A largely helical protein surface poses a mixed chemical problem: a binder must cover exposed nonpolar side chains while finding partners for the charges and backbone groups among them. Here the surface belonged to a DRTGG domain-containing protein from Erysipelotrichaceae, and the binder was a nanobody.

Target sequence: MRADEITGAVHAVTLHTADAGWKEKEYSAAFATDLMSDALAMIQKSPESTVLITGLCNAQVLRTAEMLDVNLVIIVRGKHLSDLDLSIADEMNISLFSTDLTMYETCGILYEKGLHGI

Starting nanobody: EVQLVESGGGVVQPGGSLRLSCAASGSILDNDVRAWYRQAPGKQRELVALILDEANTKSADSVKGRFTISRVNAKDTVYLQMNSLRPEDTALYYCYMMDETGYSNDEYWGQGTLVTVSS

Predicted structure:
């Protein structure tokens, strides 16, 4: 599933994109959590093709994505990072989006479209 | 308040070994992520290795097979064993902790310990 299909399916708005080719990147799995240590423990295979879905909205999300080599993050419930936190993303190759949907709605829509769990 | 103190840096010849230590003082945290970062002159800070527990570790590709991260829970101390050191490993090494208590953004950085690899 392409990144632009994923973000379009959940009506996400752009917070940050570091790579001009972000729209065409393919993703095969998603993982949803508000606990970054669980993301670090569970996302072991193919992190570059795994979407991280979270209600956490701070620098820890960006740090975790960097540690994992995850490059697509969707923040749920309409939250936005501060300009200071977004400046951290400038140093990273991470596409970051926000949706007004809840985590369950976001996961449900993407799962029905064939983006399954890790 | 958590404080991180690195030690074990120094000057070593190519092919040599060093062991870095990072002691945590203050609160004992149950659900923390520990890591080592490094910053070489003129470069951005980069992740070297991270550890949740001995079964859940990750290392940067540039150091795989040469560096090993470990932790001792009883002392809240994290180690970085660095073997087969190369001149490109020359950097200031920082230990890092992420605390996941609540919704707060609780990240902690040490002051850094210098590693120089030169003949």
């Amino acid at each position: 599933m392409r990144a632009d299909e994923i973000t379009g399916a959940v009506h996400a708005v752009t917070l940050h994109t570091a790579d001009a080719g972000w729209k065409e990147k393919e993703y095969s799995a998603a993982f949803a959590t508000d606990l970054m240590s669980d993301a670090l423990a569970m996302i072991q295979k193919s992190p570059e093709s795994t979407v991280l879905i979270t209600g956490l909205c701070n620098a820890q999300v960006l740090r975790t994505a960097e540690m994992l080599d995850v490059n697509l993050v969707i923040i749920v419930r309409g939250k936005h990072l501060s300009d200071l936190d977004l400046s951290i993303a400038d140093e990273m190759n991470i596409s970051l989006f926000s949706t007004d949907l809840t985590m369950y709605e976001t996961c449900g829509i993407l799962y029905e479209k064939g983006l399954h769990g890790i | 308040e958590v404080q991180l103190v690195e030690s074990g840096g120094g000057v070593v010849q190519p092919g040599g070994s060093l062991r870095l230590s990072c002691a945590a003082s203050g609160s004992i945290l149950d659900n923390d992520v520990r890591a080592w970062y490094r910053q070489a002159p003129g470069k951005q800070r980069e992740l070297v290795a991270l550890i949740l527990d001995e079964a859940n570790t990750k290392s940067a590709d540039s150091v795989k097979g040469r560096f090993t991260i470990s932790r001792v829970n009883a002392k809240d101390t994290v180690y970085l064993q660095m073997n087969s050191l190369r001149p490109e490993d020359t950097a200031l090494y920082y230990c890092y902790m992420m605390d996941e208590t609540g919704y707060s953004n609780d990240e902690y950085w040490g002051q850094g310990t210098l590693v120089t690899v030169s003949s």

All structures and binding outcomes described here were computed, not measured. Numbering runs sequentially along each chain and follows no antibody scheme.

The target offered one helical stretch bearing Met36, Ser37, Leu40 and Ala41, and another bearing Gln60, Arg63, Glu66 and Met67. Every mutation was made in the nanobody, and each variant was compared with the template, the best design up to that point.

## Variant 1: position 58

With arginine in place of Lys58 in CDR2, the nanobody was predicted to bind more tightly. Lysine had formed a salt bridge with target Asp69 and a hydrogen bond to the Met67 backbone. Arginine bonded instead to the backbone of Leu40 and Ile43, probably because its broad guanidinium group can serve several carbonyls at once. The binder's Trp109 also gained contact with Arg63, and this variant became the template.

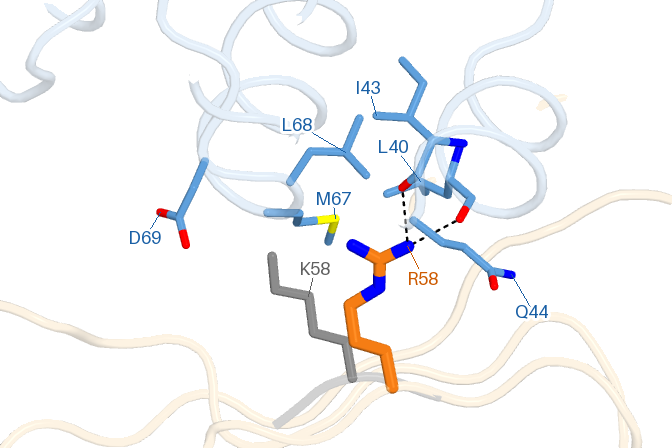
Arginine (orange) in place of Lys58 (gray), with target residues in blue, including Leu40, Ile43, Met67 and Asp69. Dashes in these pictures mark polar contacts in a single prediction; a bond that most other predictions lack is treated as absent in the text.

## Variant 2: positions 56, 100 and 103

Arginine in place of Asn56, asparagine in place of Glu100 and valine in place of Tyr103 weakened predicted binding. No reliable pose emerged, so any explanation is tentative. Glu100 had hydrogen-bonded to target Ser37 and the backbone of Met36 and Ser37, a role that a shorter, neutral amide may fill poorly.

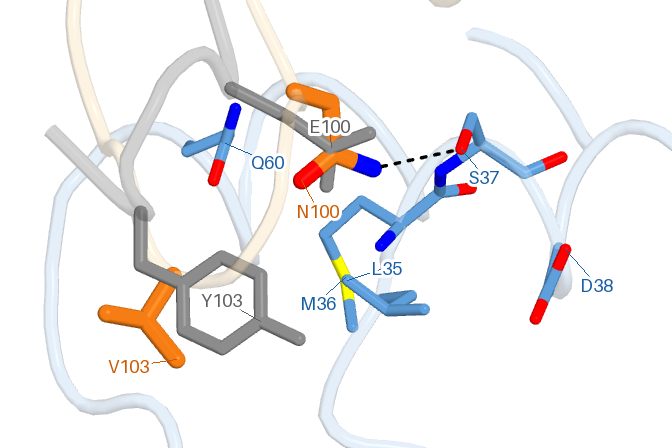
Asparagine in place of Glu100 and valine in place of Tyr103, with target Leu35, Met36 and Ser37.

## Variant 3: positions 30 and 106

A variant with glycine in place of both Asp30 and Asp106 was predicted to bind more tightly and became the template. The contacts did not explain the gain: position 30 still had no steady partner, and position 106 kept its backbone hydrogen bond to target Gln60.

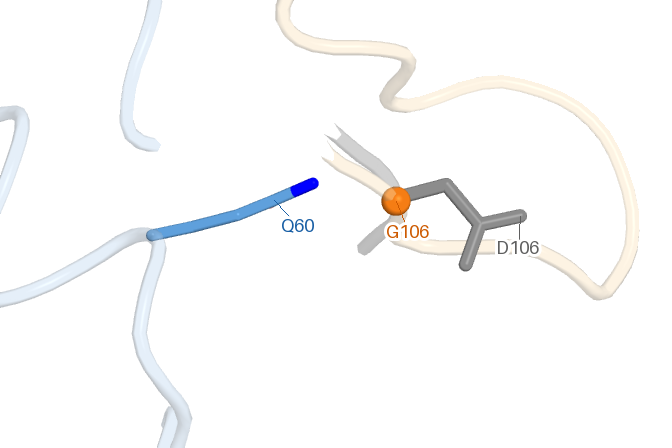
Glycine in place of Asp106, with target Gln60.

## Variant 4: positions 58, 96 and 99

Predicted binding became much weaker with glycine in place of Arg58, leucine in place of Tyr96 and serine in place of Asp99. Glycine lost arginine's hydrogen bonds, and leucine only grazed target Met67, where tyrosine had rested against both Met67 and Arg63. Either loss could have mattered. Serine preserved the backbone bond to Gln60.

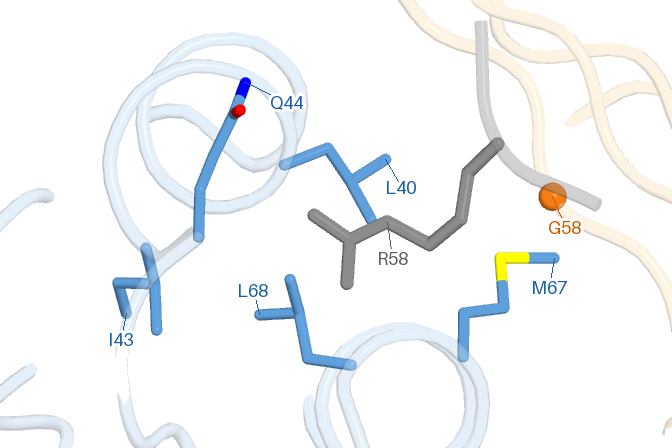
Glycine in place of Arg58, with target Leu40 and Ile43.

## Variant 5: positions 98 and 106

Tyrosine in place of Met98, together with asparagine in place of Gly106, gave far weaker predicted binding. The ring reached target Met36 but gave up Arg63. The backbone bonds from binder positions 99 and 106 to Gln60 both disappeared, suggesting that CDR3 had shifted.

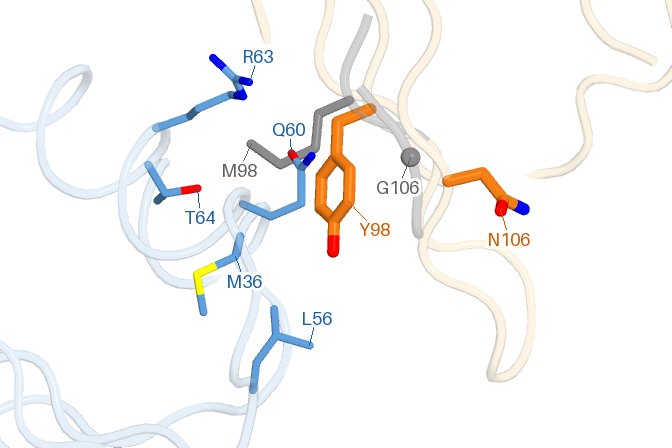
Tyrosine in place of Met98 and asparagine in place of Gly106, with target Met36, Gln60 and Arg63.

## Variant 6: positions 58, 99 and 100

With lysine in place of Arg58, threonine in place of Asp99 and aspartate in place of Glu100, the nanobody was expected to bind much more weakly. Lysine returned to target Asp69, abandoning Leu40 and Ile43. The other two positions kept their hydrogen bonds, but the binder's Met98 and Trp109 both lost contact with Arg63.

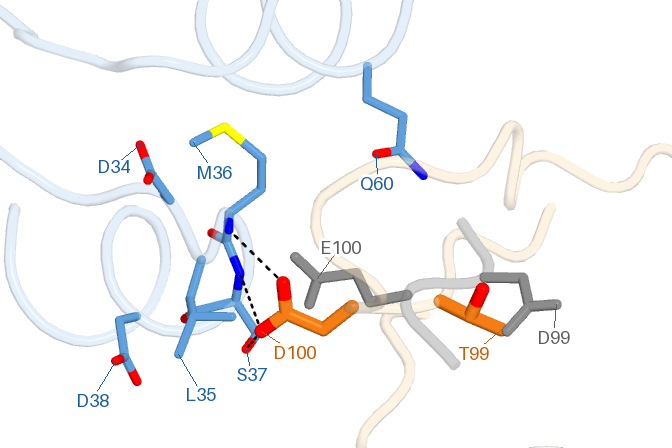
Aspartate in place of Glu100 and threonine in place of Asp99, with target Met36, Ser37 and Gln60.

## Variant 7: positions 52, 56 and 102

Isoleucine in place of Leu52, threonine in place of Asn56 and proline in place of Gly102 tightened predicted binding, and all three were carried forward. Isoleucine retained leucine's contacts with target Ser37, Leu40 and Ala41, while threonine settled against Ala41, which asparagine had only brushed. Proline made no steady contact but may have stiffened CDR3. Their contributions could not be separated.

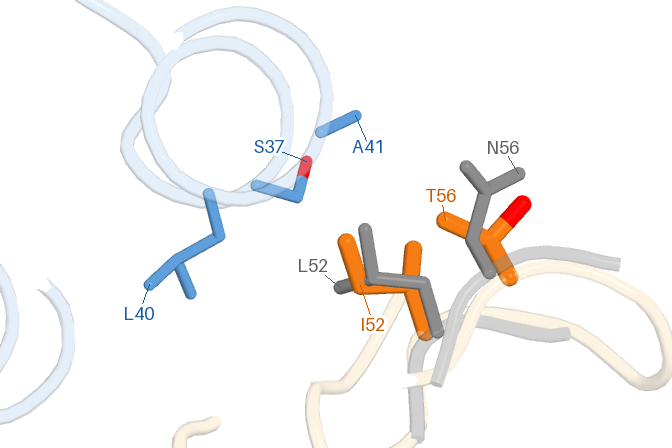
Isoleucine in place of Leu52 and threonine in place of Asn56, with target Ser37, Leu40 and Ala41.

## Variant 8: positions 56, 58 and 99

Much weaker binding was predicted for glutamine in place of Thr56, leucine in place of Arg58 and threonine in place of Asp99. Glutamine still met target Ala41, but leucine's hydrocarbon side chain could not replace arginine's hydrogen bonds. Position 99 also lost its backbone bond to Gln60.

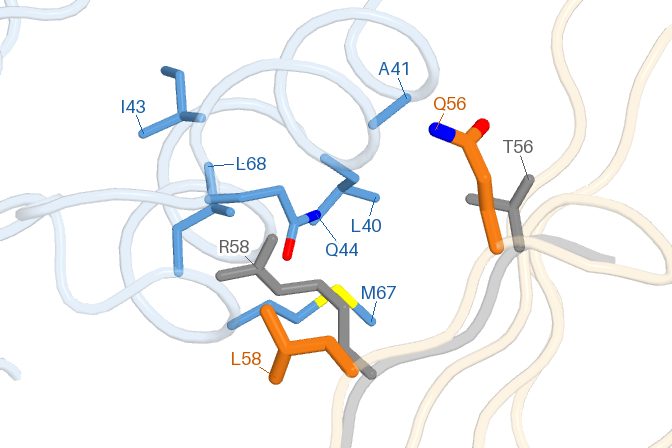
Leucine in place of Arg58 and glutamine in place of Thr56, with target Leu40, Ala41 and Ile43.

## Variant 9: positions 52, 58 and 100

The combination of methionine in place of Ile52, glycine in place of Arg58 and aspartate in place of Glu100 was predicted to bind far more weakly. Methionine kept only target Ser37, and glycine had no steady partner, so CDR2 lost much of its hold around Leu40. Aspartate preserved glutamate's hydrogen bonds.

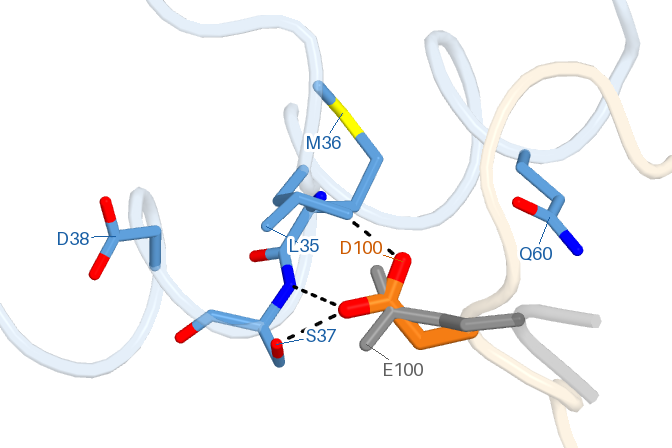
Aspartate in place of Glu100, with target Leu35, Met36 and Ser37.

## Variant 10: positions 98 and 105

Predicted binding fell sharply with tyrosine in place of Met98 and leucine in place of Asn105. Tyrosine gained target Met36, Met67 and a hydrogen bond to Thr64, yet again left Arg63. Leucine lost the backbone bond that Asn105 made to Gln60 in the template. The new contacts evidently did not compensate.

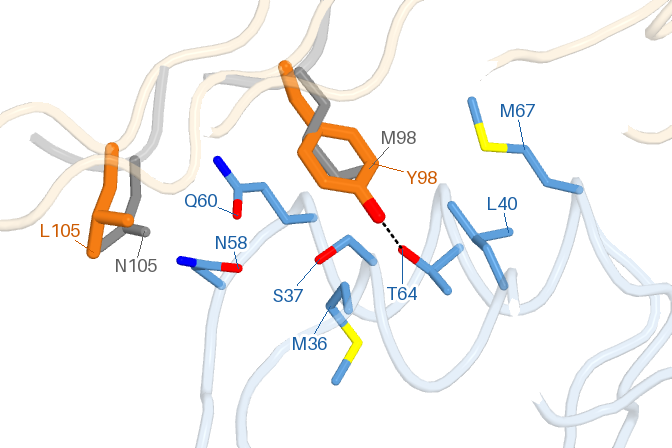
Tyrosine in place of Met98 and leucine in place of Asn105, with target Met36, Gln60, Thr64 and Met67.

## Variant 11: positions 58, 96 and 106

Asparagine in place of Arg58, aspartate in place of Tyr96 and leucine in place of Gly106 gave much weaker predicted binding, with no trustworthy pose. Asparagine may have been too short to reach the target backbone, and aspartate would have put a charge where a ring had covered Met67.

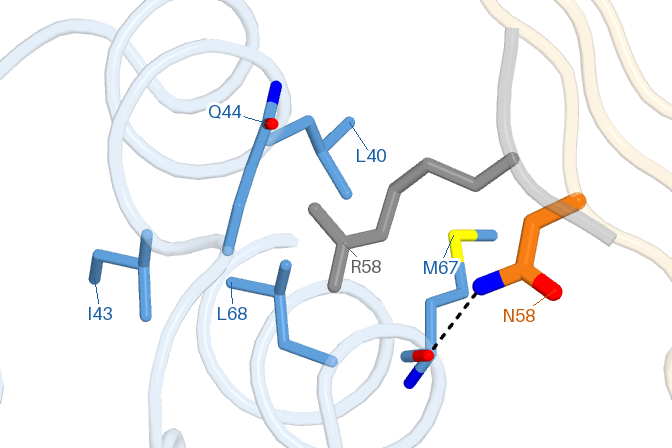
Asparagine in place of Arg58, with target Leu40 and Ile43.

## Variant 12: positions 35, 96 and 105

With phenylalanine in place of both Ala35 and Tyr96, and serine in place of Asn105, the nanobody was predicted to bind far more weakly. Its placement was too uncertain to assign contacts. The small Ala35 had lain at the edge of target Met67, and a ring there may have caused crowding.

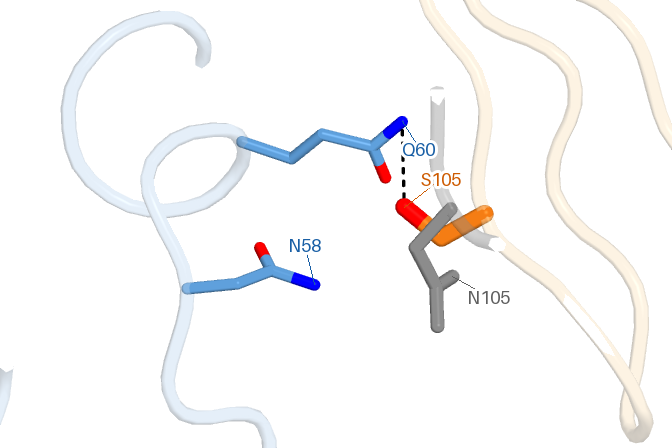
Serine in place of Asn105, with target Asn58 and Gln60.

## Variant 13: positions 105 and 107

Threonine in place of both Asn105 and Glu107 greatly weakened predicted binding. Position 105 kept its backbone bond to target Gln60, but position 107 exchanged its Arg63 salt bridge and Ala59 contact for packing against Gln60. The binder's Trp109 also left Arg63. The missing charge pair was a plausible cause.

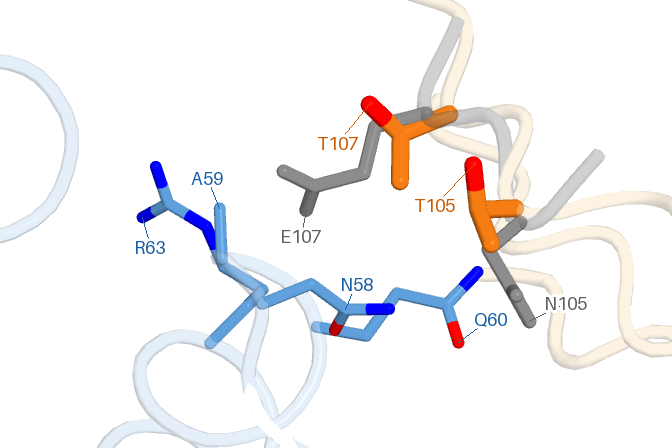
Threonine in place of Asn105 and Glu107, with target Ala59, Gln60 and Arg63.

## Variant 14: positions 100 and 106

Binding was predicted to be much weaker with aspartate in place of Glu100 and alanine in place of Gly106. Both kept their hydrogen bonds, but aspartate lost target Leu35, and the binder's Arg58, Met98 and Glu107 each lost a contact. A shorter acid or an added methyl group may have displaced the nanobody.

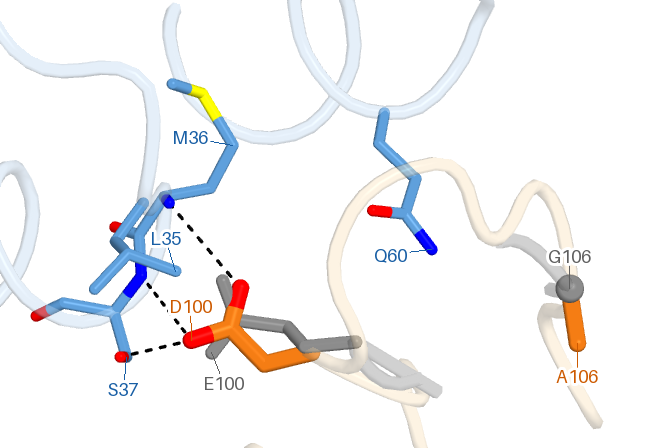
Aspartate in place of Glu100 and alanine in place of Gly106, with target Leu35, Ser37 and Gln60.

## Variant 15: positions 33, 96 and 105

Glycine in place of both Val33 and Asn105, with glutamate in place of Tyr96, led to far weaker predicted binding and no dependable pose. Val33 had covered target Ser37 and Leu40, and Tyr96 had covered Arg63 and Met67, so lost packing on both helical stretches may have been responsible.

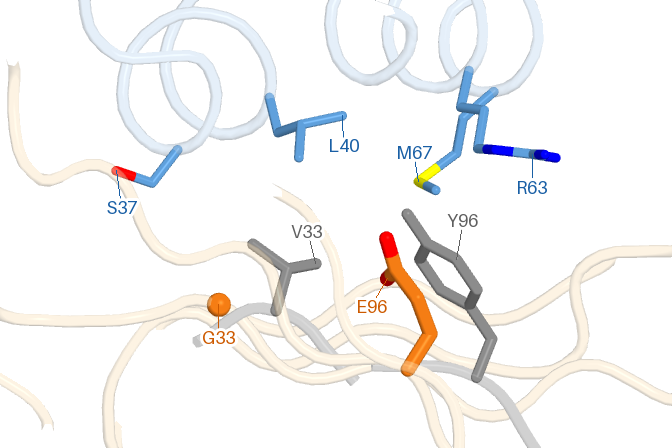
Glutamate in place of Tyr96 and glycine in place of Val33, with target Ser37, Leu40, Arg63 and Met67.

## Variant 16: positions 53 and 106

A variant carrying serine in place of both Asp53 and Gly106 was predicted to bind more weakly. Position 53 had no steady partner before or after, and the backbone bond from position 106 to target Gln60 survived, leaving the decline unexplained.

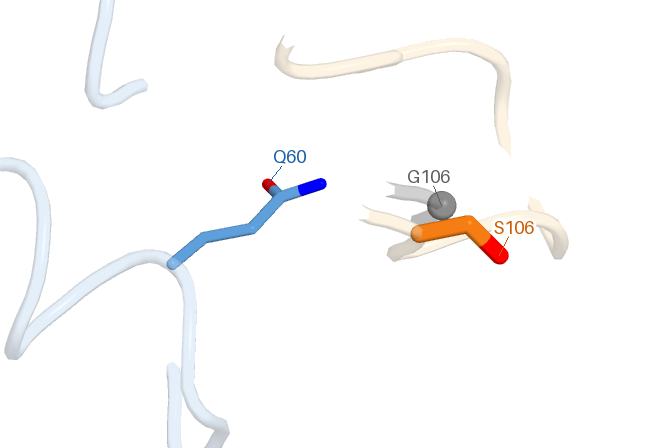
Serine in place of Gly106, with target Gln60.

## What the site favored

The best design was variant 7, which carried Gly30, Ile52, Thr56, Arg58, Pro102 and Gly106. It was predicted to bind far more tightly than the starting nanobody, with moderate confidence in the modelled interface.

Final nanobody: EVQLVESGGGVVQPGGSLRLSCAASGSILGNDVRAWYRQAPGKQRELVALIIDEATTRSADSVKGRFTISRVNAKDTVYLQMNSLRPEDTALYYCYMMDETPYSNGEYWGQGTLVTVSS

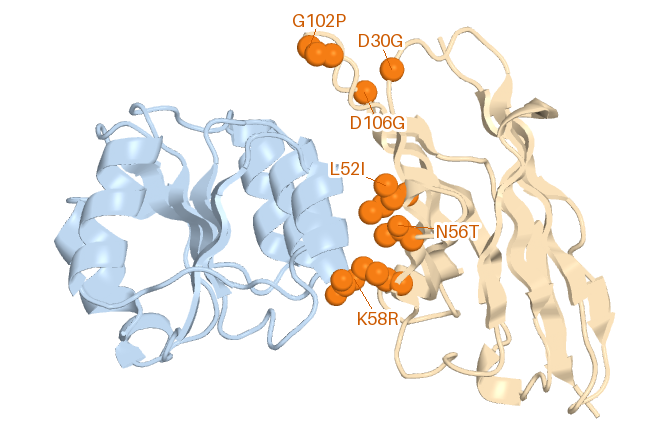
The final complex, with the target pale blue, the nanobody pale orange and the side chains that differ from the start shown as orange spheres.

The predictions favored arginine at binder position 58, bonding to the backbone of target Leu40 and Ile43. This was the only mutation tested alone, so the other preferences are inferences. Nearby, the binder's branched Val33, Ile52 and Thr56 covered the patch formed by Ser37, Leu40 and Ala41. The binder's Tyr37, Leu47, Leu50 and Tyr96 surrounded target Met67, with Tyr37 also hydrogen-bonding to Glu66.

In CDR3, the predictions favored glutamate at 100 to engage target Met36 and Ser37, and glutamate at 107 to pair with Arg63, against which Tyr96, the flexible Met98 and framework Trp109 packed. The backbones of Asp99, Asn105 and Gly106 held target Gln60.

The predictions argued against replacing Arg58 or Tyr96, shortening Glu100, neutralizing Glu107, putting a ring at 98, changing Asn105 or adding a side chain to Gly106, although these changes were tried only alongside other mutations.